A tyrosine, flanked by leucines and arginines, marks a largely helical site on the RNA polymerase sigma factor SigX from Botrimarina mediterranea. The binder is a 67-residue miniprotein whose second helix lies along this site. Every structure and binding effect described here is computed, not measured.

Target sequence: MRTVAKPHQAMDKSEEYQEVVEQLVGMQLALHRYLLTILGDSDAASTVLQEANIVLLKKWADYTPGTNFVAWARSVAYMQALAYVRDRRRERLVFSEEVVRQLEQRAELNDDTSEDRLALRHCLAQLSKGSLELVQLRYRDGSTIDEMAGKMGKSSSSIKVALHRIRRGLLTCVQRQLADVRN

Starting binder, the first baseline: MKEKREKFIKRYEKYNKKYLRKKKKFRKLVESGDEKNKEEIQKVKLEIQLLQIEKQFVFLYFEASFQ

Predicted starting complex, target first:
Amino acid sequence: MRTVAKPHQAMDKSEEYQEVVEQLVGMQLALHRYLLTILGDSDAASTVLQEANIVLLKKWADYTPGTNFVAWARSVAYMQALAYVRDRRRERLVFSEEVVRQLEQRAELNDDTSEDRLALRHCLAQLSKGSLELVQLRYRDGSTIDEMAGKMGKSSSSIKVALHRIRRGLLTCVQRQLADVRN
Amino acid sequence: MKEKREKFIKRYEKYNKKYLRKKKKFRKLVESGDEKNKEEIQKVKLEIQLLQIEKQFVFLYFEASFQ
């Protein structure tokens, strides 16, 4: 089905449905990559993608033609990812056993939630490549501020300022995401 | 695999200790009821929220590295 112009009339419901199907088919890889980014697990991303596809096709009429389809589809996919995480919360099933259980117990004592983590992953997916690199160097690789400064040819003070700005932006984004979900 | 897990646990505990210390400080400032502490309370609240983000970074990258 081609997405050729509709010059003679507003789209009827059959045409709107076909437009949704065509756009959804065309973005399956992008949606999977998005879900993989926020879920961190390929099998989970595939499962949630299947669930999101069903919802998107059932709720096709909620999409307003002419608006940003990618944003709409990602919003639905994000909500399905949130539901997926909530459904698995009670099991605390983690394949890496004792270590992850200890981390989750500490997170629970500190009032962390699965929704907060999912919102954070969503917001991390929005970072520029440069900002993401700093986060990964600091938190994935465990580089000290001085090591990062040396690697990037910048002062330690500059790195601290950049990381602080990134963390503030992420906090704002997370707060927005959680407000949107609750509302 | 074992070494990688221990490294992530150590980093998580580092941020979690800071987080817990800031939560204790926040509670004491609020319980004092001193109006002079209003600005410090807001500063500490922000610090707690940012530490929460940092703890989640460590946890998130541990999960990704598990795959």

Does F59T tend to improve or spoil predicted binding? It seems to do neither. The binder's Phe59, on the second helix, only grazes the target's Arg117, and threonine makes no lasting contact. The pose shifts, but the ring appears dispensable.

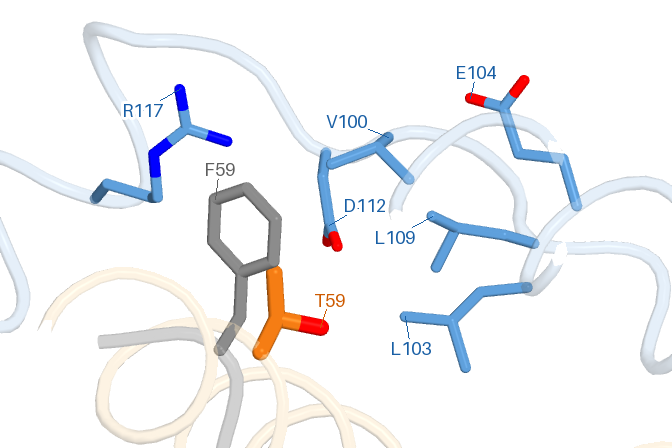
F59T near the target's Asp112 and Arg117, with the old side chain gray, the new one orange and target residues blue. These views use one predicted model apiece and draw its polar contacts as dashes; only those that persist from model to model count as bonds in the text.

True or false: the variant with F8M and L60K would outperform the baseline. False, it is predicted to underperform, and cannot be placed reliably. Phe8, on the binder's first helix, brushes the target's Tyr139 and Arg140, while Leu60, on the second, rests against the target's Arg121. Lysine may be repelled by that arginine, though either change could be responsible.

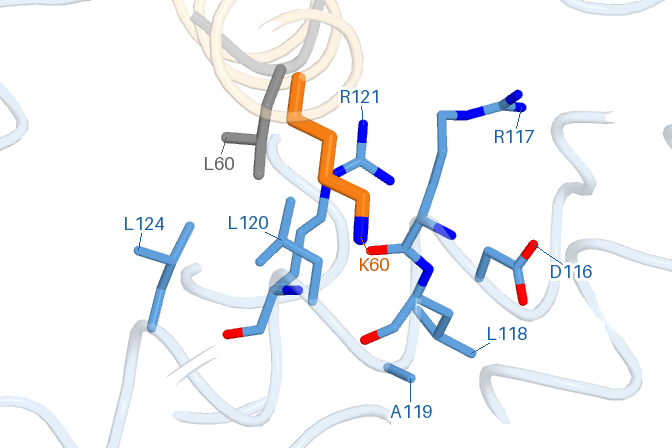
L60K on the earlier pose, near the target's Arg117, Leu120 and Arg121.

True or false: E54F with F57Y would boost affinity. False; predicted affinity goes down, and the pose becomes uncertain. The binder's Glu54 hydrogen-bonds to the target's Tyr139 and forms a salt bridge with Arg167, neither of which phenylalanine can do. The binder's Phe57 sits among the target's Leu120, Leu124, Val135, Tyr139 and Leu170, a greasy pocket that may not welcome a hydroxyl. The two effects cannot be separated.

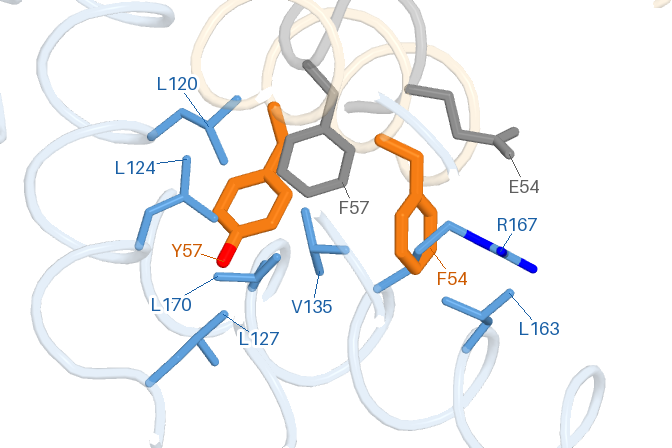
E54F and F57Y on the earlier pose, near the target's Leu120, Val135 and Arg167.

Does I9S strengthen the binder's hold? No, modelled binding stays roughly where it was. Neither side chain at this first-helix position makes steady contact with the target. The pose shifts and the binder's Tyr15 leaves the target's Tyr139, at no evident cost.

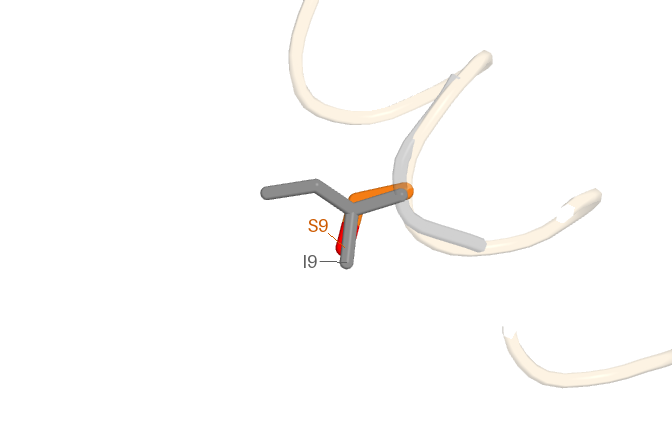
I9S on the new pose, with no target residue close enough to draw.

Is the E63A variant a tighter or a looser binder than the baseline? Looser, by prediction, with no dependable pose. Glu63, late in the binder's second helix, forms a salt bridge with the target's Arg121. Alanine has neither the charge nor the reach, which suggests that this pairing helps anchor the helix.

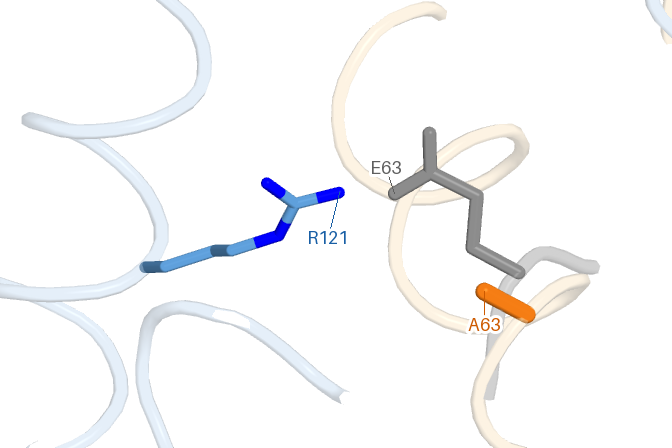
E63A on the earlier pose, beside the target's Arg121.

Is Q52N with F57H likely to hurt the interaction? Yes, it is predicted to hurt, leaving the placement unclear. The binder's Gln52 only skims the target's Asn110, Asp111, Asp112 and Asp116. Putting a polar histidine into the pocket that holds Phe57 seems the likelier cause, but neither change is tested alone.

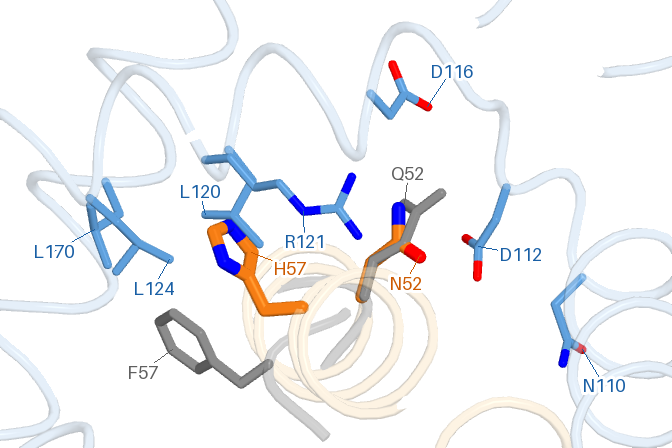
Q52N and F57H on the earlier pose, near the target's Asp112, Leu120 and Leu124.

Does Q56N with L60I tend to improve or spoil predicted binding? It tends to improve it, and this variant becomes the baseline. The shorter Asn56 still touches the target's Arg117 but gives up glutamine's hydrogen bond to Asp112 and contact with Leu120. The binder's Ile60 keeps the target's Arg121 and now reaches Leu120. As the pose shifts, the binder's Arg11 leaves the target's Gly142. Snugger nonpolar packing may explain the gain, but the credit belongs to the pair.

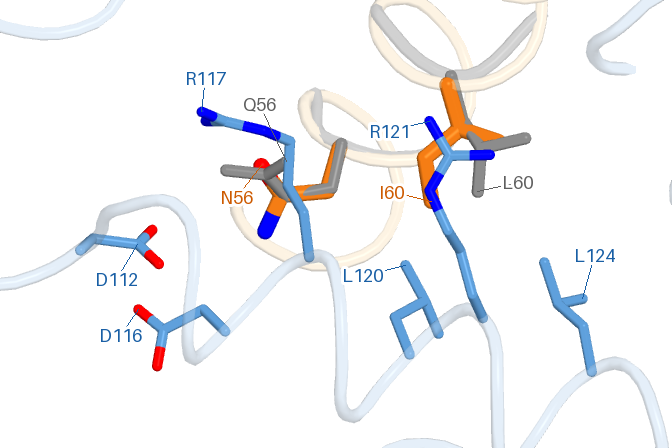
Q56N and L60I on the new pose, near the target's Arg117, Leu120 and Arg121.

True or false: the F57K variant would outperform the baseline. False, it is predicted to fall far short, with no trustworthy pose. Lysine would bring a charge among the target's Leu120, Leu124, Val135 and Leu170, where shedding its water is probably costly.

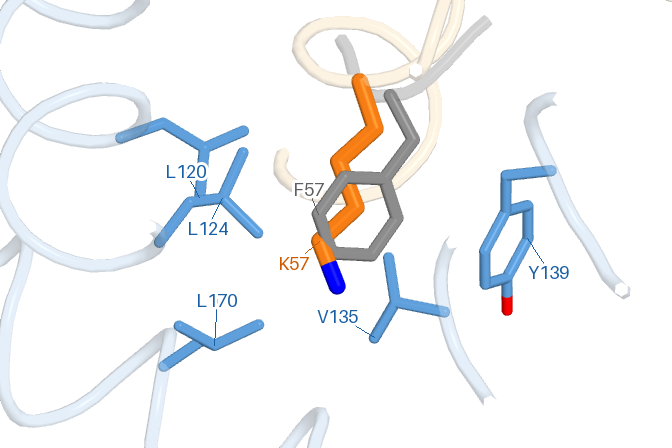
F57K on the earlier pose, among the target's Leu120, Leu124, Val135, Tyr139 and Leu170.

True or false: L46Y with F57W would boost affinity. False; computed affinity drops sharply and no clear pose emerges. Leu46, early in the binder's second helix, lies against the target's Arg168. Both replacements add bulk, and tryptophan may overfill the pocket around Phe57, though the tyrosine could also contribute.

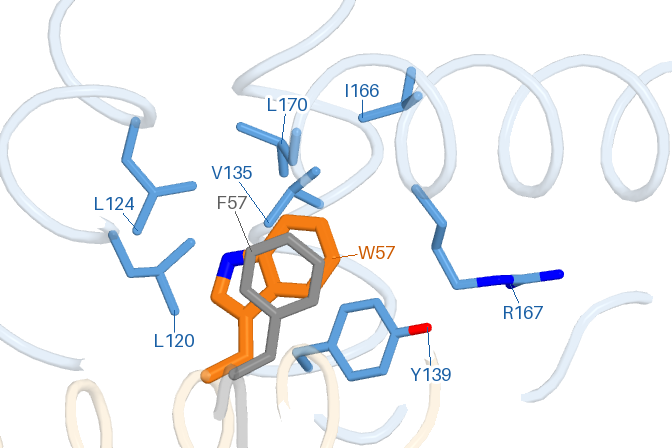
F57W among the target's Leu120, Val135, Tyr139 and Leu170.

Does I60S strengthen the binder's hold? No, predicted binding gets much weaker, and the placement is doubtful. The binder's Ile60 covers the target's Leu120 and Arg121. Small, polar serine presumably cannot supply that nonpolar surface, a shortcoming that may also apply to the charged lysine tried here earlier.

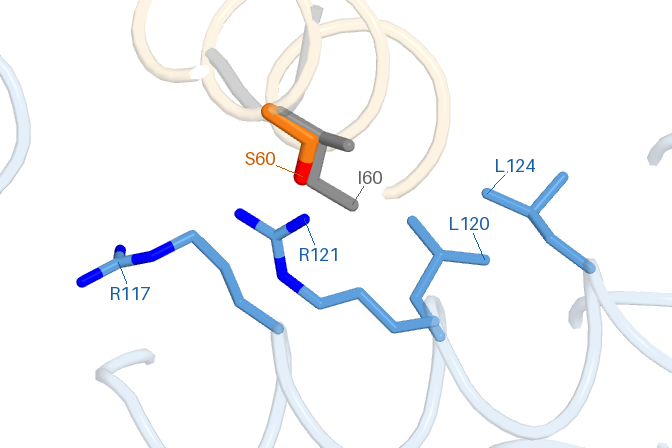
I60S on the earlier pose, near the target's Leu120, Arg121 and Leu124.

Is the variant with L46Y and E54Q a tighter or a looser binder? Much looser, as modelled, and without a reliable pose. Glutamine keeps the shape of the binder's Glu54 but lacks the charge that pairs with the target's Arg167. That is a plausible cause, yet L46Y, beside the target's Arg168, also appears in the earlier large loss and cannot be excluded.

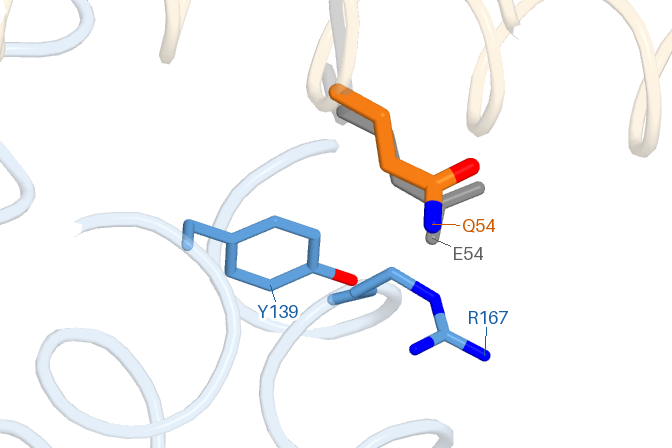
E54Q on the earlier pose, beside the target's Tyr139 and Arg167.

Is L50E likely to hurt the interaction? Yes, the prediction is that it does. The binder's Leu50 nestles against the target's Arg167, Arg168 and Leu171. In a shifted pose, glutamate instead hydrogen-bonds to the target's His164 and forms a salt bridge with Arg167, while the binder's Arg11 regains the target's Gly142. The new polar links apparently do not repay the lost packing.

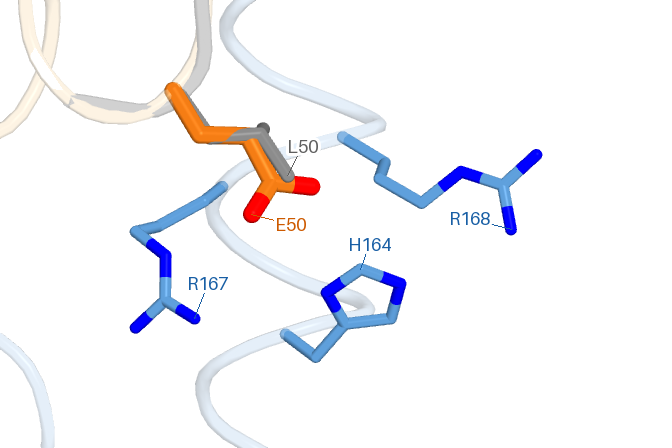
L50E on the new pose, near the target's His164, Arg167 and Arg168.

Does Q49T with E54A tend to improve or spoil predicted binding? It tends to spoil it badly, and the pose is unresolved. The binder's Gln49 leans on the target's Leu171, which threonine may not reach, and alanine removes Glu54's links to the target's Tyr139 and Arg167. Every variant lacking Glu54 loses ground, though each carries a second change.

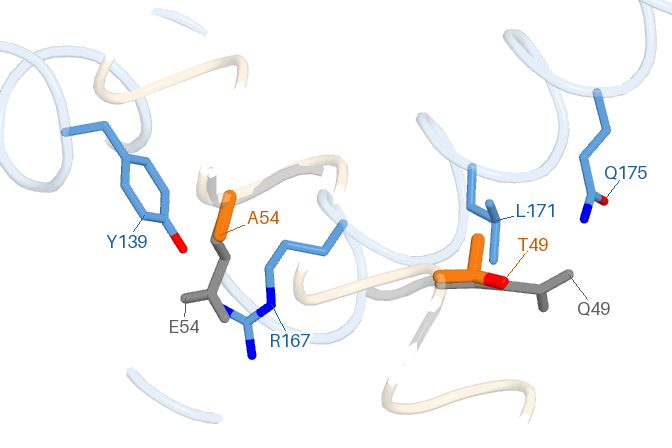
Q49T and E54A on the earlier pose, near the target's Tyr139, Arg167 and Leu171.

True or false: the I53A variant would outperform the baseline. False, it is expected to do far worse, with no convincing placement. Ile53, midway along the binder's second helix, presses against the target's Leu171. Alanine probably leaves a gap there.

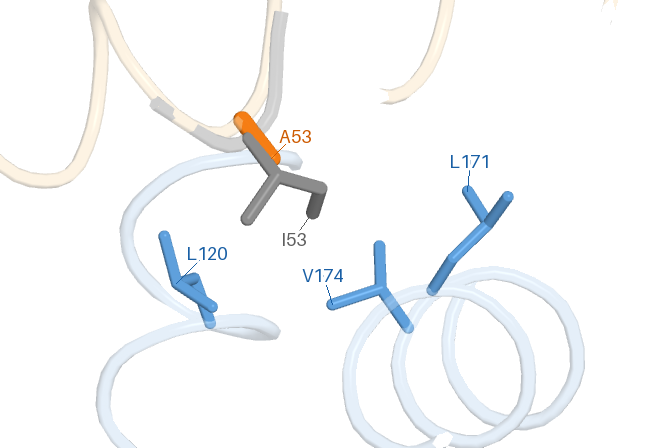
I53A on the earlier pose, near the target's Leu120, Leu171 and Val174.

True or false: I53F would boost affinity. False; predicted affinity falls steeply, and the pose is again uncertain. Phenylalanine is hydrophobic, but its rigid ring may crowd the space beside the target's Leu171. Taken with the alanine result, this suggests that size and shape both matter.

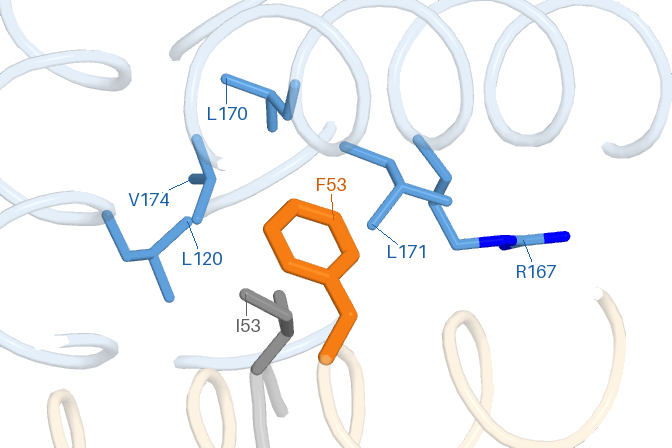
I53F near the target's Leu120, Leu170 and Leu171.

Does E31L strengthen the binder's hold? No, computed binding stays about level. Glu31, on the binder's first helix, has no steady partner, and leucine merely grazes the target's Arg86. The pose shifts and the binder's Tyr61 loses contact with the target's Val135, without a clear penalty.

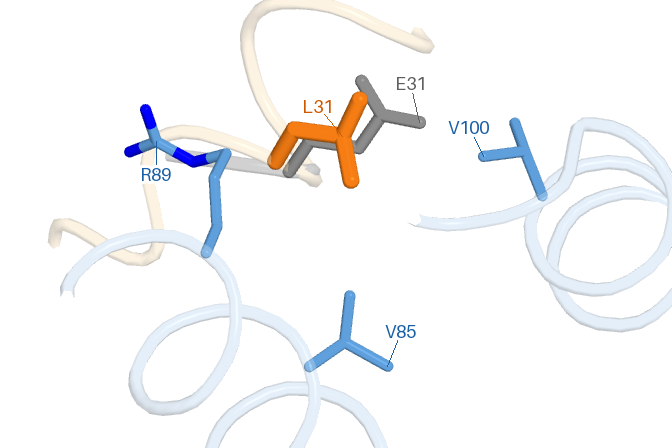
E31L on the new pose, near the target's Val85, Arg89 and Val100.

Is the F57L variant a tighter or a looser binder? Much tighter, by prediction, and it becomes the baseline. Leucine touches the same target residues as phenylalanine: Leu120, Leu124, Val135, Tyr139 and Leu170. The pose shifts, bringing the binder's Ile53 onto the target's Leu170, and Ile60 onto the target's Arg117 and Leu124. A smaller side chain that is still nonpolar seems to let the helix settle closer, which fits the losses seen with bulkier or more polar replacements.

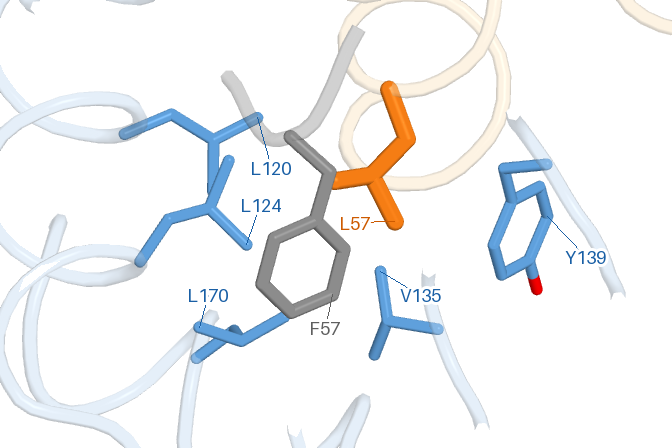
F57L among the target's Leu120, Leu124, Val135, Tyr139 and Leu170.

Is K45F with Y61F likely to hurt the interaction? No, the predicted interaction stays about the same, so neither change is kept. Binder position 45 has no steady contact with either side chain. Phe61 lies against the target's Val135, Gln136, Tyr139 and Arg140 just as tyrosine does, so the hydroxyl appears unnecessary. The pose shifts, and the binder's Arg11 loses its hydrogen bond to the backbone of the target's Tyr139.

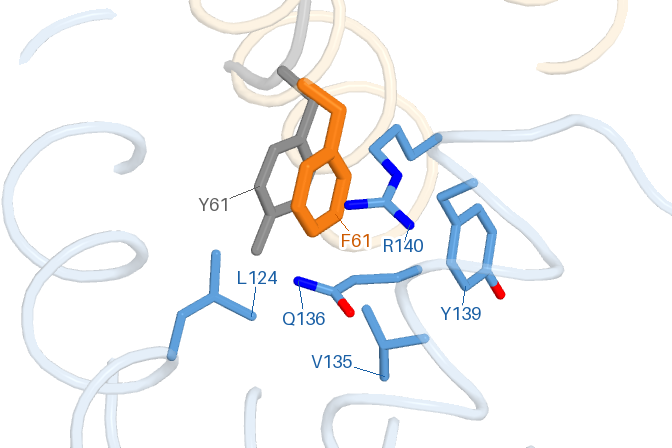
Y61F on the new pose, near the target's Val135, Gln136, Tyr139 and Arg140.

The best design overall carries Q56N, F57L and L60I. It is predicted to bind far better than the starting design, with a confidently modelled interface.

Final binder: MKEKREKFIKRYEKYNKKYLRKKKKFRKLVESGDEKNKEEIQKVKLEIQLLQIEKNLVFIYFEASFQ

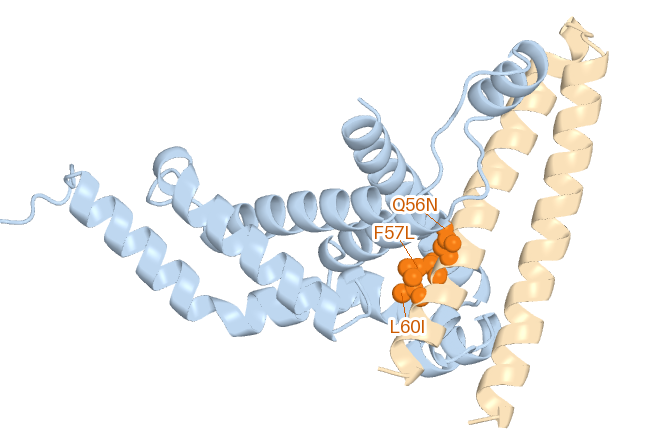
The final complex, with the target pale blue, the binder pale orange and the side chains that differ from the start as orange spheres.

What does this target want from a binder? The predictions favor a second helix with a closely fitted aliphatic face. That means Leu57 in the pocket formed by the target's Leu120, Leu124, Val135, Tyr139 and Leu170, with Ile53 against the target's Leu170 and Leu171. Alongside them, Leu50 meets the target's Arg167, Arg168 and Leu171, and Ile60, adopted together with Asn56, covers the target's Leu120 and Arg121.

They also favor acidic residues bordering that face: Glu63 for the target's Arg121 and, on less direct evidence, Glu54 for the target's Arg167 and Tyr139. Either tyrosine or phenylalanine serves at binder position 61, and positions 9, 31, 45 and 59 tolerate the changes tried. The predictions argue against charge at binder positions 50 and 57, aromatic bulk at 53 and 57, small side chains at 53 and 60, and removing the acid at 63 or, probably, 54.